A glutamate at the start of a helix stood out on the target, a PqqA binding protein from Gammaproteobacteria, because two loops of the starting nanobody converged on it.

Target sequence: MSRKRIPQWRPGYRFQWEPAQEAFVLLYPEGMVRLNEGAGMIGELIDGQRSVAQIVAALANEFPDEDIGGDVDDFMQVAHEKHWLHFA

Starting nanobody: QVQLVETGGGLVQPGGSLRLSCTASGFTVSKYEMNWVRQAPGKGLEWLSSILARGGRTTYADSVKGRFTISRDNAKNTLYLQMNSLQPDDTAVYFCARSSFSGFPGDYAYWGQGTQVTVSS

Structure prediction before any mutation:
């Protein structure tokens, strides 16, 4: 997968912090997906403007001793396969 | 290499206490959501507790809330589970696990080998 692509949440999906869950969630008409903390950090950076590479770079600044790029790539692949996001 | 090693298991009487430790190498424990899970004989995996990287917030399964406490010592790069009021149905292999950065609750990227806890009179 190219990290030059720009992810965006599909229409009908809302990423937000949910106080009752104490977690980031992805809301859609038929339900809710609770995200783990790492997925939430990635989701905070999905804005339809940042490429995958830019998201990796932003997280790498916070995790300088870790190679999180593979984790971000995996998230993008799964979220795309589940039709939660698309690439512009 | 990422490695997780659980210790502190053993045989304990009902009502007793144990403290499990999970020493991590290859990553900084405080930067990841960390978990304790267990597997009783012949059963599936049961999530018990998590501690978040940001803010250190802890969460617990209803089955252990009030009896178990997750914590970490960042200087030792070690995760802990304090288990009190142990009962025979707490008998299991206990694992620490780092959450997958790419996934959903219950997606664990790395696991330890586990430590056996046996609660019996």
């Amino acid at each position: 997968m190219s990290r030059k692509r720009i992810p965006q949440w599909r229409p009908g999906y809302r990423f937000q912090w949910e106080p009752a869950q104490e977690a980031f969630v992805l809301l859609y008409p038929e339900g809710m997906v609770r995200l783990n903390e790492g997925a939430g950090m990635i989701g905070e950076l999905i804005d339809g403007q940042r490429s995958v590479a830019q998201i990796v770079a932003a997280l790498a600044n916070e995790f300088p001793d870790e190679d999180i790029g593979g984790d971000v790539d995996d998230f993008m692949q799964v979220a795309h396969e589940k039709h939660w996001l698309h690439f512009a | 290499q990422v490695q997780l090693v659980e210790t502190g298991g053993g045989l304990v009487q009902p009502g007793g206490s144990l403290r499990l430790s999970c020493t991590a190498s290859g990553f900084t424990v405080s930067k990841y959501e960390m978990n304790w899970v267990r597997q009783a004989p012949g059963k599936g995996l049961e999530w018990l507790s998590s501690i978040l990287a940001r803010g250190g917030r802890t969460t617990y399964a209803d089955s252990v809330k009030g009896r178990f406490t997750i914590s970490r010592d960042n200087a030792k790069n070690t995760l802990y589970l304090q288990m009190n009021s142990l009962q025979p149905d707490d008998t299991a292999v206990y694992f620490c696990a780092r959450s997958s950065f790419s996934g959903f609750p219950g997606d664990y990227a790395y696991w330890g080998q586990g430590t056996q806890v046996t609660v019996s009179s």

All structures and binding effects here came from computation rather than measurement. Residues are numbered sequentially along each chain, not by an antibody scheme. Each trial altered the best nanobody so far, called the parent sequence.

The first trial changed Phe27 to Arg in CDR1, where the phenylalanine grazed target Glu66. The substitution seemed to leave predicted complex formation unaffected and was set aside. Arginine only brushed target Asp65, consistent with a peripheral position.

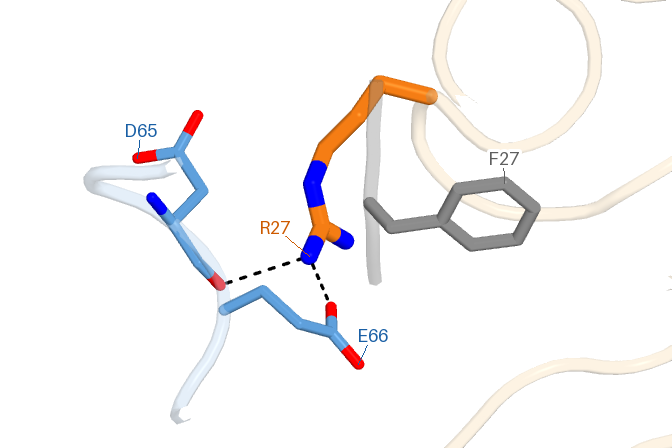
Phe27 to Arg near target Asp65 and Glu66, with the old side chain gray, the new one orange and target residues blue. The close-ups each come from a single predicted structure, whose polar contacts are dashed; only those that persist from model to model count as bonds in the text.

The second trial combined Ala53 to His and Arg54 to Lys in CDR2. Both backbones had hydrogen-bonded to target Glu37, while the arginine lay against Met41 and formed salt bridges with Glu44 and Glu62. Computed binding came out weaker than for the parent sequence, with no reliable pose. Histidine may have crowded the turn, or lysine reached the acids less well.

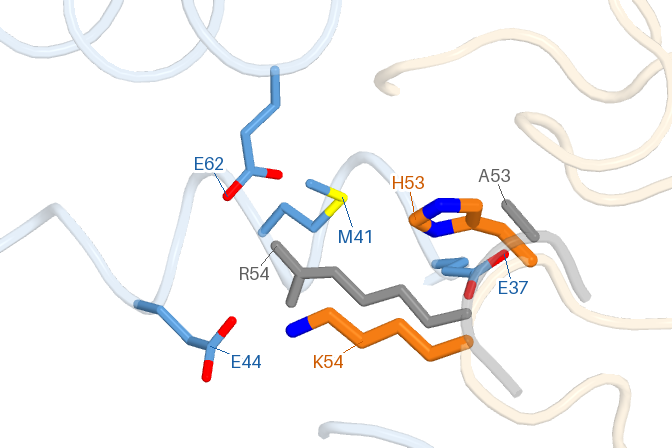
Ala53 to His and Arg54 to Lys near target Glu37, Met41, Glu44 and Glu62.

Ser100 to Gly altered a CDR3 residue whose backbone hydrogen-bonded to target Asn36. Binding was expected to be weaker than the parent's. The complex could not be placed with confidence, perhaps because glycine loosened the loop.

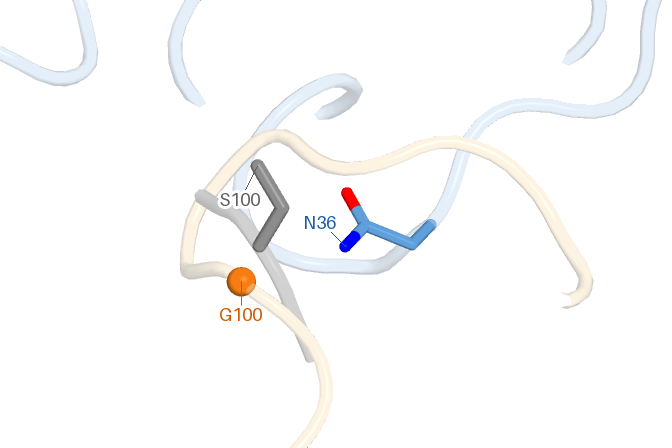
Ser100 to Gly beside target Asn36.

Arg57 to Ile replaced a CDR2 residue that scarcely reached target Trp17. Predicted recognition was greatly improved, and the variant became the parent sequence. Isoleucine packed against Trp17, probably suiting the indole better than a flexible, charged side chain. Binder Lys31 also gained a hydrogen bond to the backbone of target Glu62, although binder Arg54 lost its salt bridge to that residue.

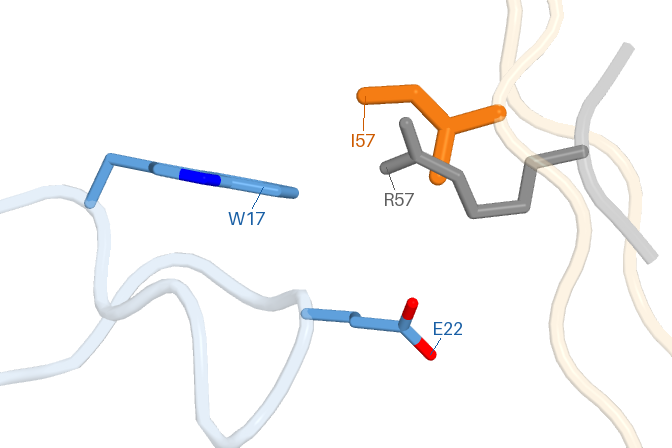
Arg57 to Ile beside target Trp17 and Glu22.

The fifth trial paired Arg54 to Gly with Thr59 to Ile. The arginine had rested on target Trp17 and bonded through its backbone to Glu37, while the threonine touched target Glu22. The pair seemed to strongly disfavor the modelled complex, leaving no dependable pose. Lost packing and a floppier turn were plausible causes, but the substitutions were not tested separately.

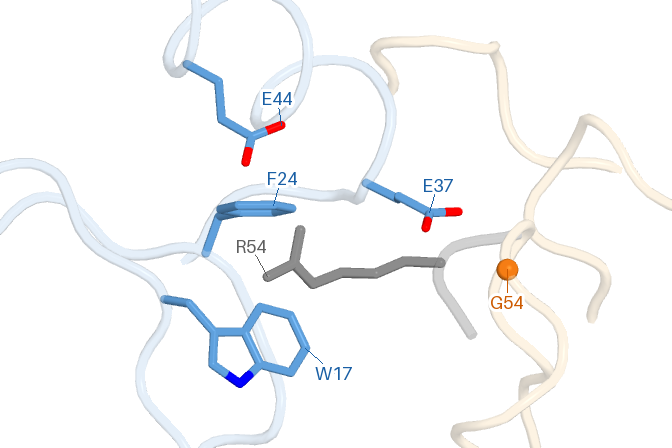
Arg54 to Gly near target Trp17, Phe24, Glu37 and Glu44.

Leu52 to Phe enlarged a CDR2 side chain lying against target Trp17 and Glu37. Computed binding came out weaker. The ring kept both partners, but binder Glu33 now sat close to the like charge of target Glu37, suggesting that the extra bulk shifted the fit.

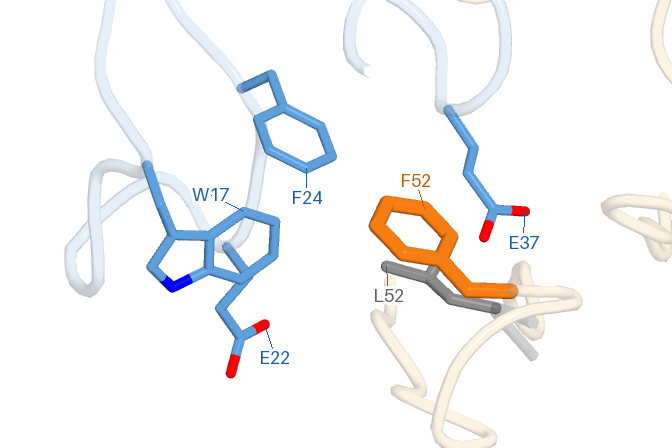
Leu52 to Phe among target Trp17, Glu22, Phe24 and Glu37.

The seventh trial joined Phe101 to Glu and Ser102 to Tyr in CDR3. The phenylalanine had filled a target pocket lined by Gly38, Met41, Ile42, Leu59, Phe63, Ile68 and Asp71, and the serine had hydrogen-bonded to the Asp71 backbone. Binding was expected to be far weaker, and no trustworthy arrangement emerged. A charge in this largely nonpolar pocket, or a bulky ring beside it, could have been responsible.

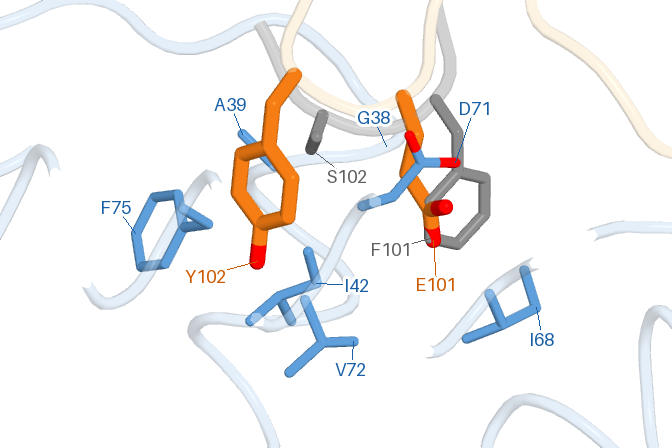
Phe101 to Glu and Ser102 to Tyr near target Gly38, Ile42, Ile68, Asp71 and Phe75.

Lys31 to Ile exchanged the CDR1 residue bonded to the backbone of target Glu62. Predicted recognition was poorer than in the parent sequence. Isoleucine packed against target Phe63 and Glu66, but binder Tyr32 lost its packing on both, so the hydrogen bond was apparently traded for little.

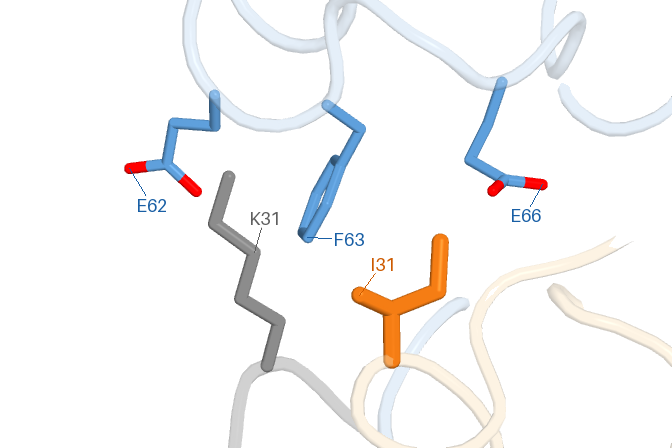
Lys31 to Ile near target Glu62, Phe63 and Glu66.

Gly103 to Ser and Pro105 to Leu came together in CDR3. The glycine had made backbone hydrogen bonds to target Asn36, and the proline had leaned on target Arg34 and Leu35. The pair was predicted to strongly disfavor complex formation, and its pose was uncertain. The loop's shape may have depended on glycine's freedom, proline's rigidity or both.

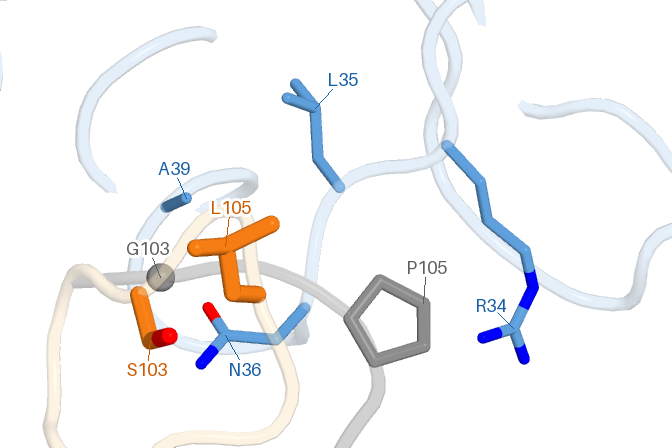
Gly103 to Ser and Pro105 to Leu near target Arg34, Leu35, Asn36 and Ala39.

Glu33 to Ala shortened a CDR1 side chain that lay against target Glu37 and hydrogen-bonded to its backbone. Computed binding came out far weaker, without a settled pose. The carboxylate had probably capped the start of the target helix, where backbone amides lack partners.

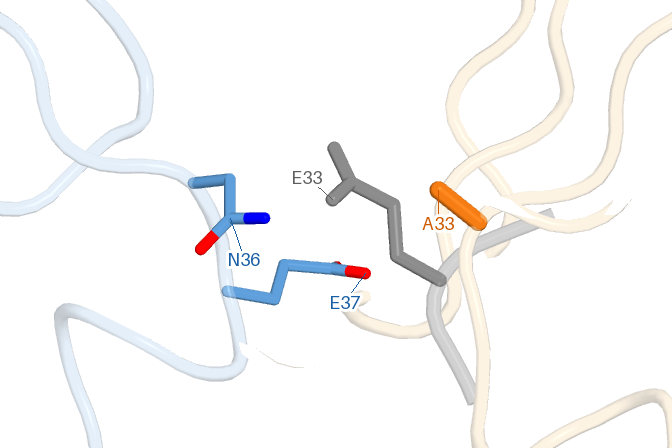
Glu33 to Ala beside target Asn36 and Glu37.

Pro105 to Gln revisited the residue resting on target Arg34 and Leu35. Binding was expected to be weaker than the parent's. Glutamine retained only the Arg34 contact, suggesting that the compact, nonpolar ring better suited Leu35.

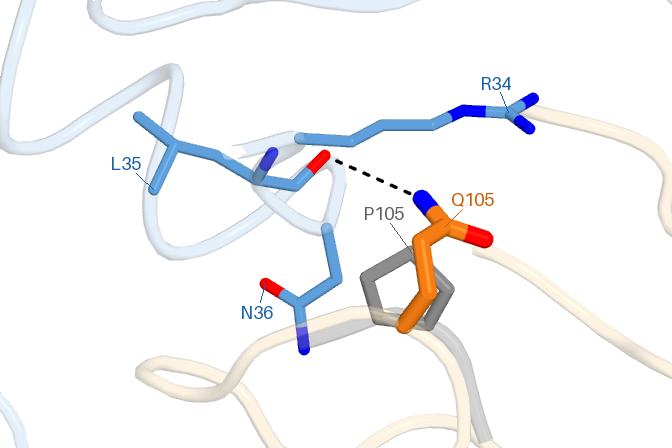
Pro105 to Gln beside target Arg34, Leu35 and Asn36.

Ser102 to Met lengthened the side chain bonded to the backbone of target Asp71. Predicted recognition was far poorer, with no reliable placement. Together with the tyrosine variant, this suggested little room at the position.

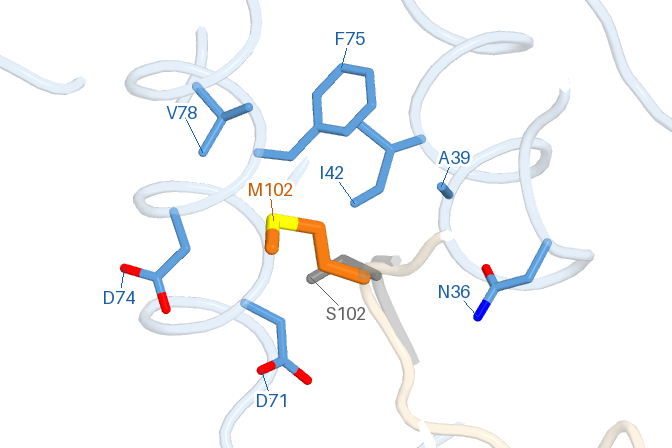
Ser102 to Met among target Ala39, Ile42, Asp71 and Phe75.

The thirteenth trial repeated Phe27 to Arg, now alongside Ile57, where the phenylalanine had no consistent target contact. The substitution seemed to favor the modelled complex and was carried forward. Arg27 found no steady partner either, but binder Arg54 left target Trp17 and regained Met41 and the Glu62 salt bridge. Attraction to the acidic surface may have helped, though direct contacts did not explain the difference from the first trial.

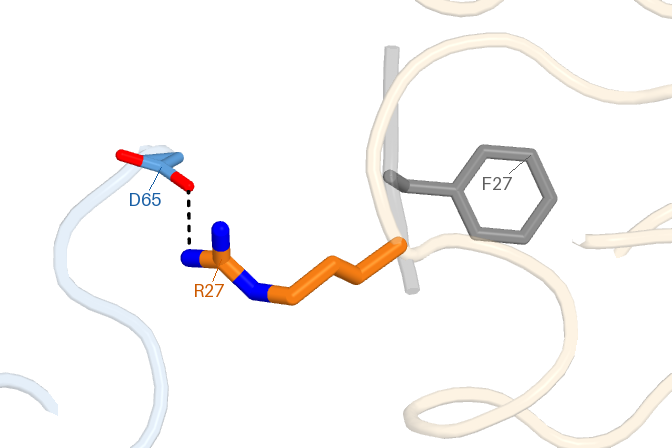
Phe27 to Arg near target Asp65.

Phe101 to Tyr added a hydroxyl to the ring enclosed by target Ile42, Leu59, Phe63 and their neighbors. Computed binding came out far weaker, and no credible pose remained. The pocket probably offered the hydroxyl neither space nor a suitable partner.

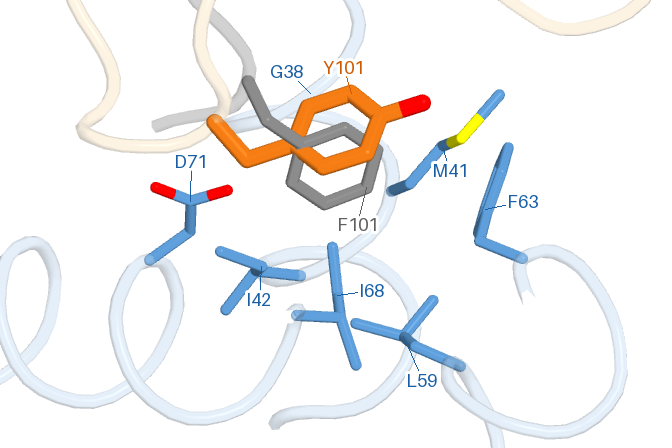
Phe101 to Tyr among target Met41, Ile42, Leu59, Phe63 and Ile68.

Leu52 to Gln and Pro105 to Glu changed the residues covering target Trp17 and Glu37, and target Arg34 and Leu35, respectively. Binding was expected to be far weaker, with the geometry unresolved. Either polar replacement could have cost nonpolar packing, and both sat near target Glu37, which might have repelled the new acid.

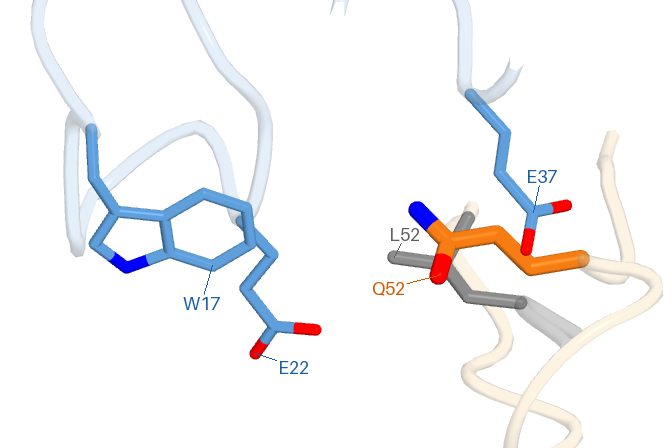
Leu52 to Gln near target Trp17, Glu22 and Glu37.

Ser99 to Asp was coupled with Phe101 to Thr. The serine had skimmed target Asn36, while the phenylalanine occupied the pocket. The pair was predicted to strongly disfavor complex formation and gave no firm pose. Threonine likely left the pocket underfilled, although the added charge may also have mattered.

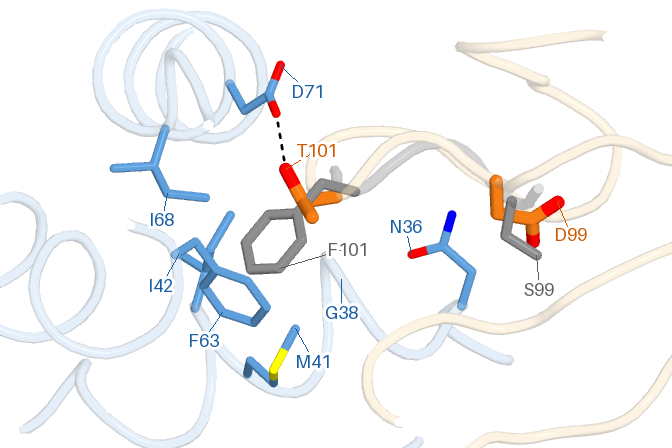
Ser99 to Asp and Phe101 to Thr near target Asn36, Met41, Ile42 and Phe63.

Lys31 to Arg and Ser102 to Gly replaced side chains bonded to the backbones of target Glu62 and Asp71, respectively; the serine also touched target Phe75. Predicted recognition was greatly improved, and both entered the parent sequence. Arginine lay against target Pro64 and formed a salt bridge with Asp65, while glycine lightly brushed target Asn36, Gly38, Ala39, Ile42 and Phe75. The charge pair, relief of crowding or both could explain the gain.

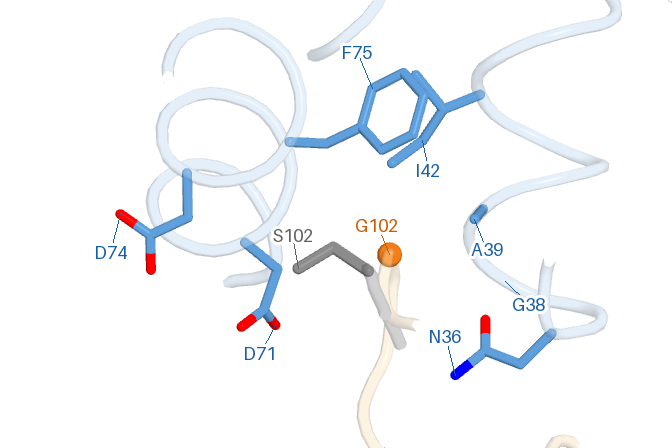
Ser102 to Gly among target Asn36, Ala39, Ile42, Asp71 and Phe75.

Glu33 to Ser put a short polar group at the position bonded to the backbone of target Glu37. Computed binding came out far weaker. Serine still hydrogen-bonded to Glu37, but the backbone bond was gone, and binder Arg31 lost target Pro64 and Asp65. As with alanine, glutamate's reach and helix capping were probably missed.

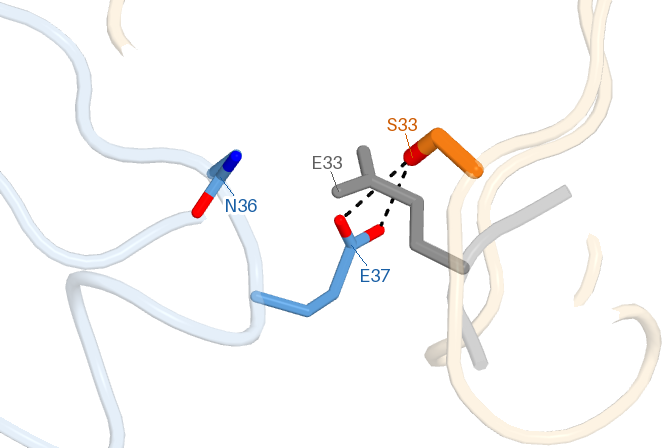
Glu33 to Ser beside target Asn36 and Glu37.

The best design overall carried Phe27 to Arg, Lys31 to Arg, Arg57 to Ile and Ser102 to Gly. It ranked far above the start in predicted binding, with a confidently modelled interface.

Final nanobody: QVQLVETGGGLVQPGGSLRLSCTASGRTVSRYEMNWVRQAPGKGLEWLSSILARGGITTYADSVKGRFTISRDNAKNTLYLQMNSLQPDDTAVYFCARSSFGGFPGDYAYWGQGTQVTVSS

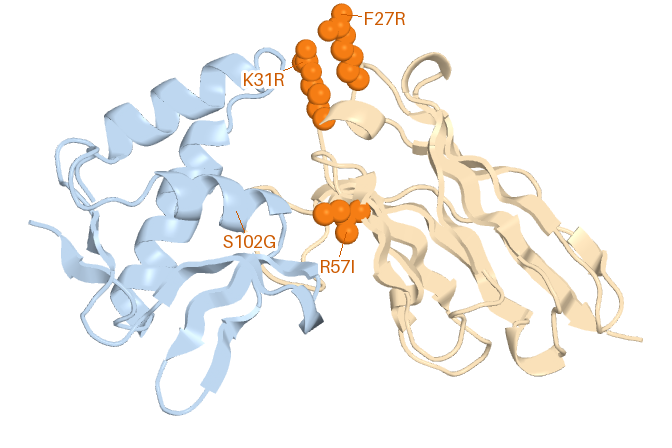
The final complex, with the target pale blue, the binder pale orange and side chains differing from the start as orange spheres.

Taken together, the predictions favored a binder that seated Phe101 in the target's nonpolar pocket, kept position 102 very small, and laid Phe104 and Pro105 against target Leu35. Around target Asn36 and Glu37, they favored backbone hydrogen bonds from binder Ala53, Arg54, Ser100 and Gly103, together with a glutamate at position 33. Aliphatic side chains at 52 and 57 suited target Trp17, and arginines at 31 and 54 complemented target Glu44, Glu62 and Asp65, with another at 27 helping in one background. The changes to avoid were polar groups at 101, bulk at 102, an aromatic ring at 52, a shortened side chain at 33, glycine at 100 and loss of the proline at 105.